Substitutions in a nanobody modelled against an EcoRII N-terminal domain

The target is a type II restriction endonuclease EcoRII N-terminal domain-containing protein from a Chloroflexota bacterium.

Target sequence: MQDVSDWLDEHMATLKPLWATRLPCIGSDCPDADGLFVPRQVMLRVTPNLFWSGMVDPSERIEMTIDSHPHGQTIEAIRFNSERRGSNRDETRLRGFDADSVLGDPESTGAMVMFAFEPATWGGQASCRVWMCETAAEEDRAEDRIGPADPHFGGALWPNIFERLDWPPRSYE

Starting nanobody, numbered sequentially rather than by an antibody scheme: QVQLVESGGGLVQVGGSLRLSCVVSGSIVALLLMGWYRQAPGKRREMVADILYNGGTKYAGSVKGRFTISRDNAKKTSYLQMNNVKPEDTGVYYCRLDSDDEYWGQGTQVTVSS

Folding the sequences together gives this model.
């Protein structure tokens, strides 16, 4: 079994966009069941087709593999942007975690979870690899690598170069 | 503070060409999705063209084949090349950036005359 440091080494070496947050209450018993929030600047890189002008509450499928607790499934990335719901909402969330996975388990609420995304390319689907931390030691190691949570986003994104810097990244060709 | 500044608007004859530019300045921001909207008097603002950080583009049906959006990341600039313009292309053209937030320019007037 990989440890969290080896997992981070692999995905950081290939400059995958990372998002680390606390797992929300997910499932039918939860008062806020809209899914796991991901900042728009991450999802603009991962699933840019959600952001074309004129789309109403668009969604895409993402292939997810949980590495820390082996499980594979397709999940949904959805952009909530409809004014017809009586809301000025414009945010992206991940939904559809299988109930028999650690991400769909209510007992996992509040666990630190990290997503390493592979953006969609050339008509393919985006994918992600996931690590859910089980111990404070794992969380500390992850935070040392990714950085502390940003109160504005409720999590940490990496590369932590404040996505307001020179984007797109320099070519690595 | 992020600022978007359009330039290149003006008067153009039907069938002519015009090139608009939008420069992003001020606070550093990721240039993820840049685009152009336009608004004719008495009408709602409408999408014209979008361009993603990776070069992907999308156009309104009314301008497809006539307009071309492009970007120069080193100059933090998007361009809208307007060819074979028609009277219905008249309006104020606004630059747009979608990133950590949505940013808009002040607009530049394009007037198509016969």
């Amino acid at each position: 079994m990989q440890d969290v440091s080896d997992w981070l080494d692999e995905h950081m070496a290939t400059l995958k966009p990372l998002w680390a947050t606390r797992l929300p209450c997910i499932g039918s018993d939860c008062p806020d069941a809209d899914g796991l929030f991901v900042p728009r600047q991450v999802m603009l890189r991962v699933t840019p087709n959600l952001f074309w002008s004129g789309m109403v509450d668009p969604s895409e499928r993402i292939e997810m593999t949980i590495d820390s607790h082996p499980h594979g499934q397709t999940i949904e990335a959805i952009r909530f942007n409809s004014e017809r719901r009586g809301s000025n909402r414009d945010e992206t969330r991940l939904r559809g975690f299988d109930a028999d996975s650690v991400l769909g388990d209510p007992e996992s609420t509040g666990a630190m979870v990290m997503f390493a995304f592979e953006p969609a390319t050339w008509g393919g689907q985006a994918s992600c690899r996931v690590w859910m931390c089980e111990t404070a030691a794992e969380e500390d190691r992850a935070e040392d690598r990714i950085g502390p949570a940003d109160p504005h986003f409720g999590g940490a994104l990496w590369p932590n170069i404040f996505e307001r810097l020179d984007w797109p990244p320099r070519s690595y060709e | 503070q992020v600022q978007l500044v359009e330039s290149g608007g003006g008067l153009v004859q039907v069938g002519g060409s015009l090139r608009l530019s939008c420069v992003v300045s001020g606070s550093i921001v990721a240039l993820l999705l840049m685009g152009w909207y336009r608004q004719a008097p008495g009408k709602r603002r409408e999408m014209v063209a979008d361009i993603l950080y990776n070069g992907g583009t999308k156009y309104a049906g009314s301008v497809k084949g006539r307009f071309t959006i492009s970007r120069d990341n080193a100059k933090k600039t998007s361009y809208l090349q307007m060819n074979n313009v028609k009277p219905e292309d008249t309006g104020v053209y606004y630059c747009r950036l979608d990133s950590d937030d949505e940013y808009w320019g002040q607009g530049t007037q394009v007037t198509v005359s016969s």

Nothing here is measured: all structures and effects on binding are model predictions.

1. As a result of D to R at position 98, much predicted affinity is lost relative to the starting design, the first baseline. D98, in CDR3, forms a salt bridge with target R40, whereas the candidate has no reliable pose. Reversing the charge likely turns attraction into repulsion.

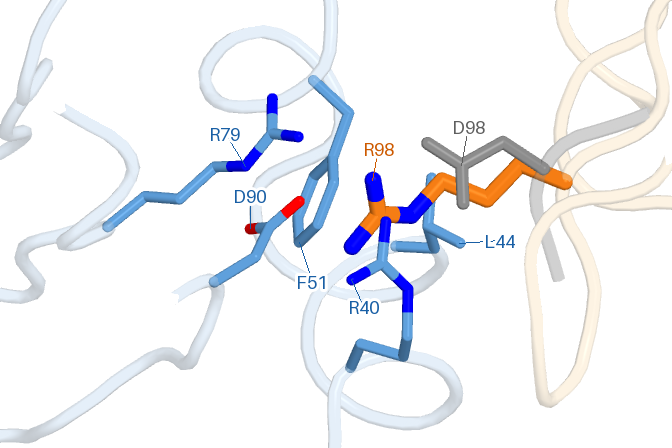
D to R at position 98, overlaid on the baseline pose near target R40, L44 and F51, with the old side chain gray, the new orange and target residues blue. Only one of the repeated predictions is pictured each time, with dashes for its possible hydrogen bonds; the description keeps to bonds found in a majority of the models.

2. The binder is changed by D to Y at position 50, and severe impairment of binding is predicted. D50, in CDR2, lies against target W52 and hydrogen bonds to the backbone and side chain of target S53. With tyrosine, no dependable pose emerges; the ring probably cannot replace a compact carboxylate here.

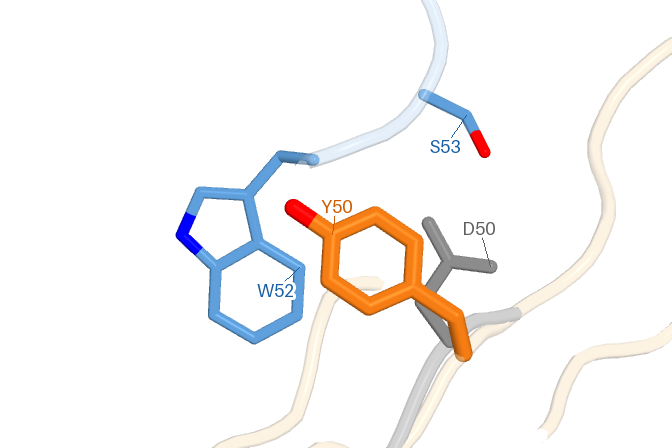
D to Y at position 50, overlaid on the baseline pose beside target W52 and S53.

3. After L to F at position 33, the binder is expected to fall far below the baseline in affinity. L33, in CDR1, rests on target F51. The candidate cannot be placed with confidence, suggesting that this hydrophobic contact accommodates a rigid ring poorly.

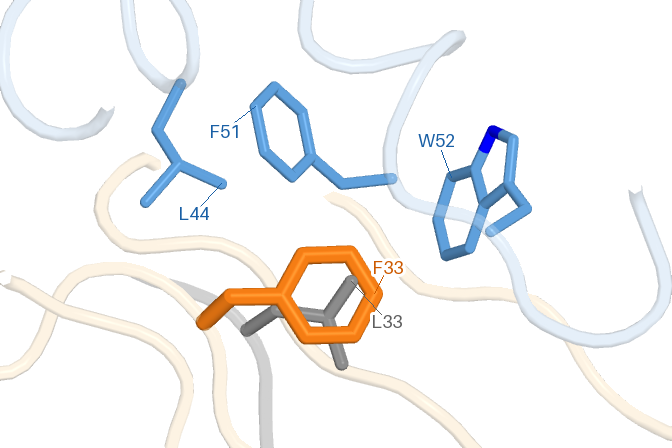
L to F at position 33, with target L44, F51 and W52.

4. Substituting D to R at position 101 is predicted to strengthen binding, and this candidate becomes the baseline. Old and new side chains at this CDR3 position only graze target R40, so the contacts do not explain the gain.

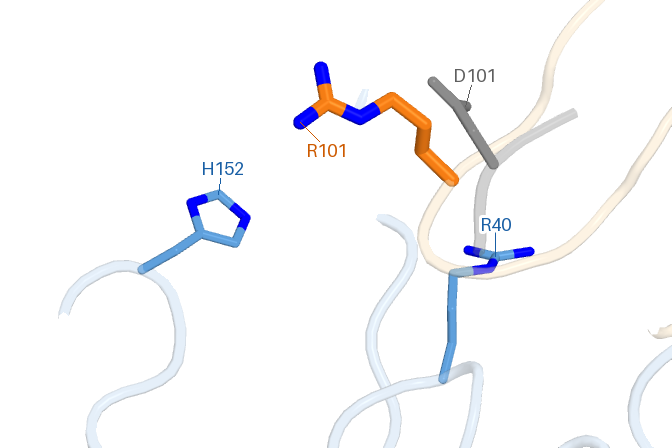
D to R at position 101, with target R40 and H152.

5. With V to L at position 29, the binder is predicted to hold the target less tightly. In CDR1, V29 brushes target F162 and the longer leucine packs against it, but binder L32 loses contact with target R45. The new packing may come at its neighbor's expense.

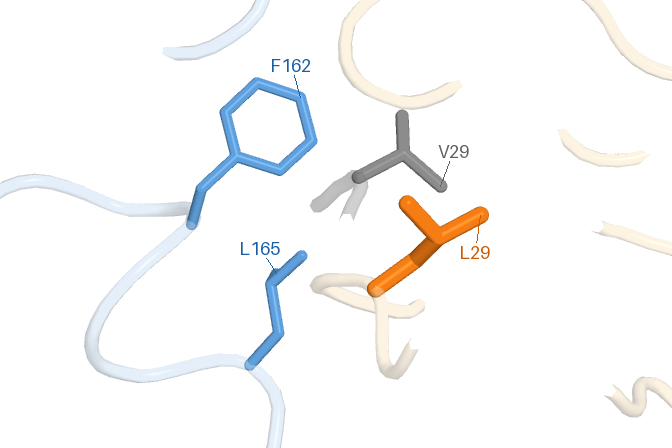
V to L at position 29, with target F162 and L165.

6. The A to F variant at position 30, modelled with the target, appears a much weaker binder. Phenylalanine turns a faint CDR1 contact with target F162 into aromatic packing, but the pose moves. Binder L32 leaves target Q41 and R45, and binder D98 leaves target L44. The ring seems to pry the binder from that helix.

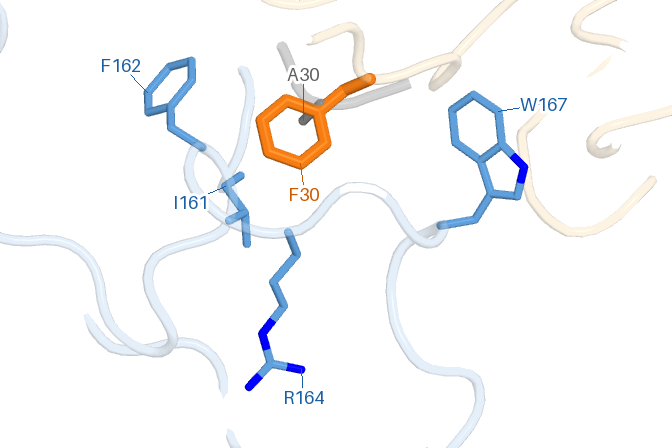
A to F at position 30, with target I161, F162, R164 and W167.

7. As a result of G to T at position 55, predicted affinity is lost. Neither residue at this CDR2 position touches the target consistently. Elsewhere, binder E102 comes near the like-charged target D90. That repulsion, or the loss of glycine's backbone freedom, may contribute.

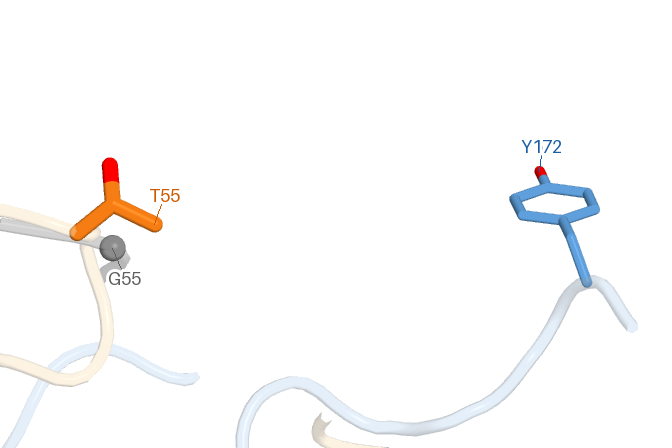
G to T at position 55, with target Y172.

8. The binder is changed by D to Y at position 100, and the computed consequence is greatly impaired binding. D100, in CDR3, only skims target R40 and Q41, yet the candidate has no credible pose. Such light contacts explain little, though a negative charge near the arginine may matter.

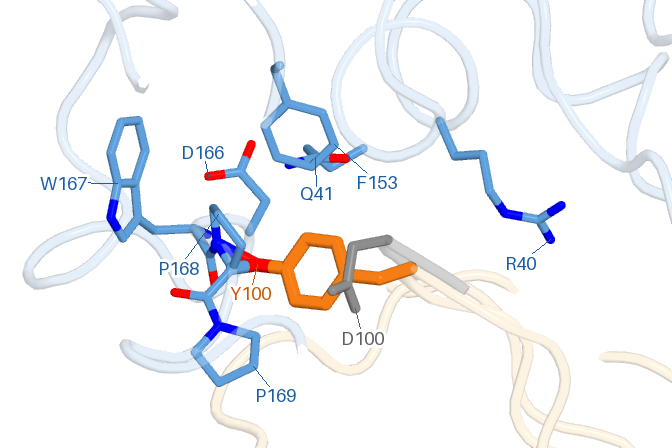
D to Y at position 100, with target R40, Q41, F153 and W167.

9. After Y to T at position 53, a large loss of affinity is expected. Y53, in CDR2, hydrogen bonds to the backbone of target R45 and packs against target R45 and W167. Threonine retains a hydroxyl but yields no trustworthy pose, presumably lacking the ring's reach and surface.

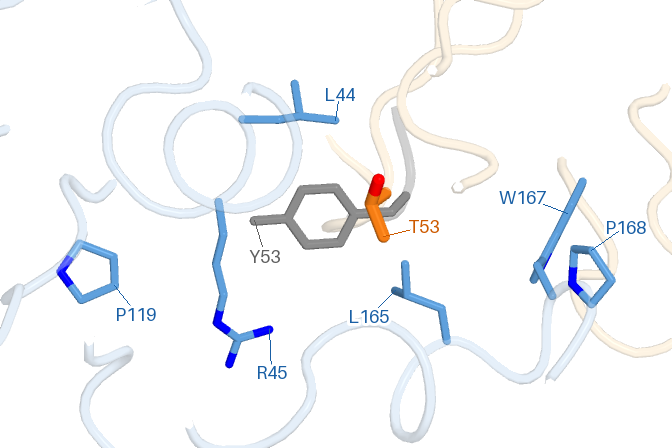
Y to T at position 53, with target L44, R45 and W167.

10. Substituting L to Y at position 33 is predicted to weaken binding sharply. In the current baseline, L33 contacts target F51 and W52. Tyrosine, like phenylalanine, leaves the pose uncertain, which points to the shared ring rather than the hydroxyl.

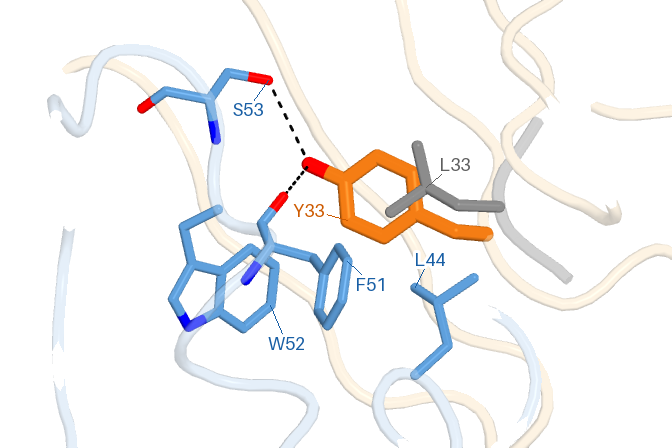
L to Y at position 33, with target F51, W52 and S53.

11. K to N at position 58 leaves the binder, by prediction, far less tightly bound. K58, in CDR2, lies against target W52. Asparagine keeps that contact, but the binder changes position. Lysine's long chain and positive charge may suit the indole ring better than a short amide does.

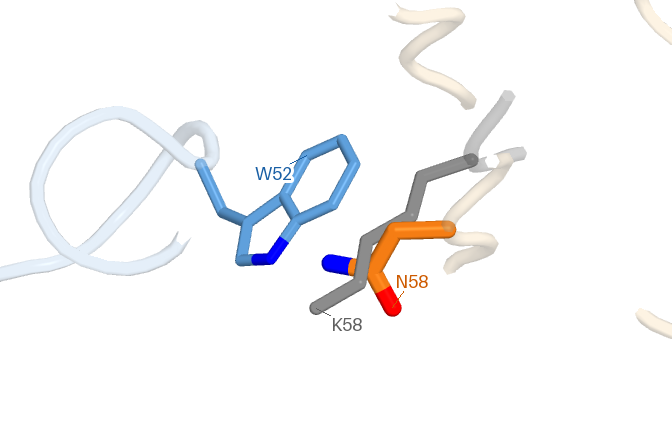
K to N at position 58, with target W52.

12. The D to N variant at position 50 is seemingly a weaker binder in the model. N50 still touches target W52 but no longer hydrogen bonds to target S53. The pose shifts, and binder framework residues Y37 and M47 also lose S53. New contacts, from binder L33 to target L44 and binder R96 to the backbone of target F51, do not compensate. Because the amide matches aspartate in size, the carboxylate appears to be what anchors S53.

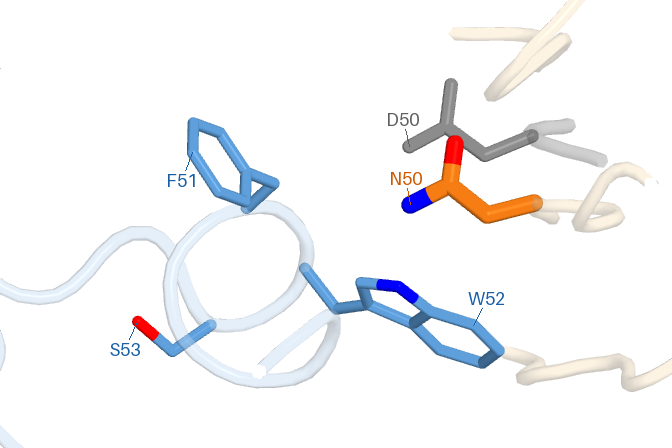
D to N at position 50, with target F51, W52 and S53.

13. As a result of L to K at position 31, predicted affinity drops steeply. L31, in CDR1, has no persistent target contact, yet the candidate lacks a settled pose. Contacts offer no explanation; the leucine might support the loop's shape.

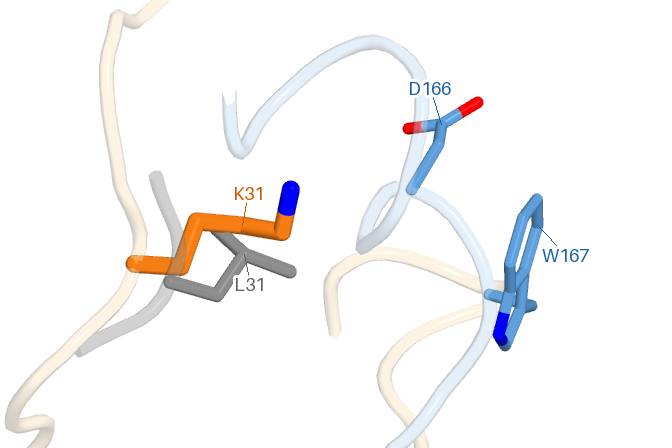
L to K at position 31, with target D166 and W167.

14. The binder is changed by D to E at position 50, and enhanced binding is predicted. E50 preserves the contact with target W52 and the hydrogen bonding to target S53, and now also packs against S53, although binder L33 loses target W52. The extra methylene plausibly improves the fit while retaining the carboxylate that tyrosine and asparagine lack. This candidate, which also carries R101, becomes the baseline.

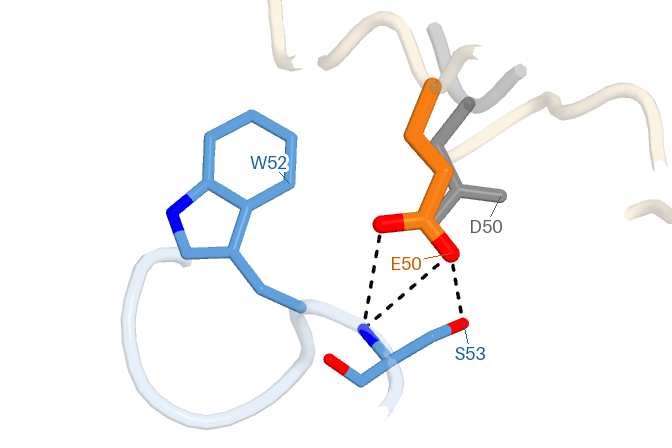
D to E at position 50, with target W52 and S53.

15. After D to Q at position 98, expected affinity is far below the baseline. D98 pairs with target R40 and packs against target L44. Glutamine instead hydrogen bonds to R40 and the backbone of target F51. Together with the arginine candidate, this suggests that the position needs negative charge, not merely polarity.

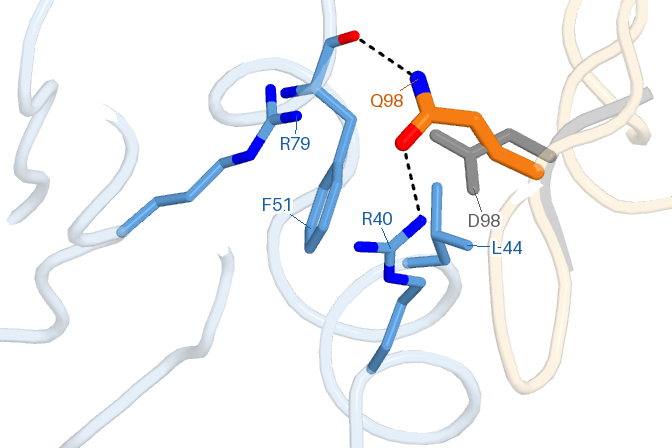
D to Q at position 98, with target R40, L44 and F51.

16. Substituting I to W at position 51 is predicted to weaken binding greatly. I51, in CDR2, makes no lasting target contact, and the candidate's placement is unresolved. This position usually faces into the nanobody fold, so tryptophan may displace the adjacent binder residues E50 and L52.

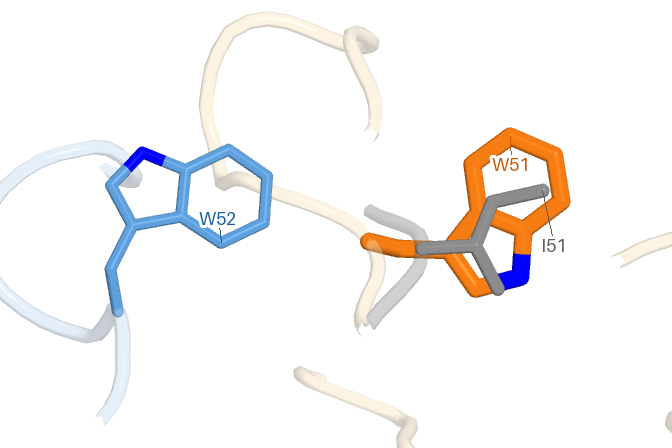
I to W at position 51, overlaid on the baseline pose near target W52.

17. With K to T at position 58, the binder is predicted to bind much less tightly. Threonine still touches target W52, while binder I28 gains contacts with target R164 and L165, and binder L33 with target L44. As with asparagine, simply touching W52 seems insufficient without lysine's length or charge.

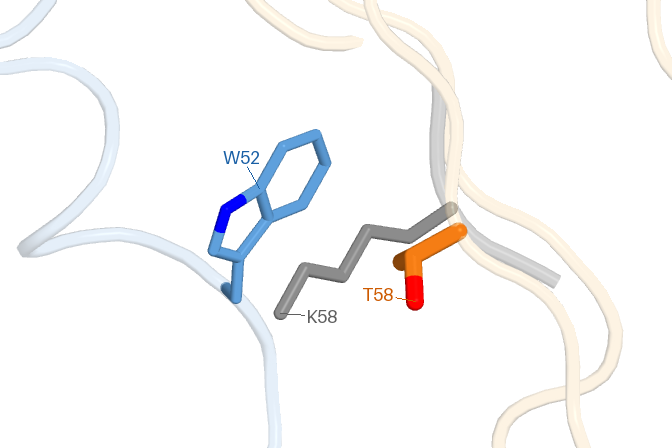
K to T at position 58, with target W52.

The best design is candidate 14, combining D to R at position 101 with D to E at position 50. Its modelled interface is confident, and its predicted binding is far better than that of the starting design.

Final sequence: QVQLVESGGGLVQVGGSLRLSCVVSGSIVALLLMGWYRQAPGKRREMVAEILYNGGTKYAGSVKGRFTISRDNAKKTSYLQMNNVKPEDTGVYYCRLDSDREYWGQGTQVTVSS

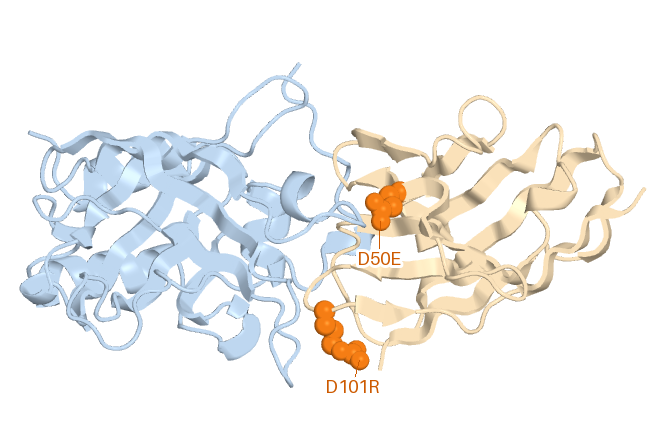
The final complex, with the target pale blue, the binder pale orange and side chains that differ from the start as orange spheres.

The predictions favor a binder that grips the target's W52–S53 loop and the helical residues from R40 to F51. Target S53 is best served by a carboxylate at binder position 50, preferably glutamate, supported by binder Y37, M47 and R96. Target W52 favors the long, positive lysine at binder position 58, alongside binder L52. Target R40 calls for an acid at binder position 98 and also pairs with binder E102 in the final model. Binder L32 and Y53 cover the helix around target R45, while target F51 prefers leucine to an aromatic ring at binder position 33. Arginine is favored over aspartate at binder position 101, for unclear reasons.

The predictions disfavor removing the negative charge at binder positions 50 and 98, shortening residues 53 and 58, and enlarging residues 29 and 30 toward target F162. They also favor keeping binder L31, I51, G55 and D100, although these make little or no direct contact.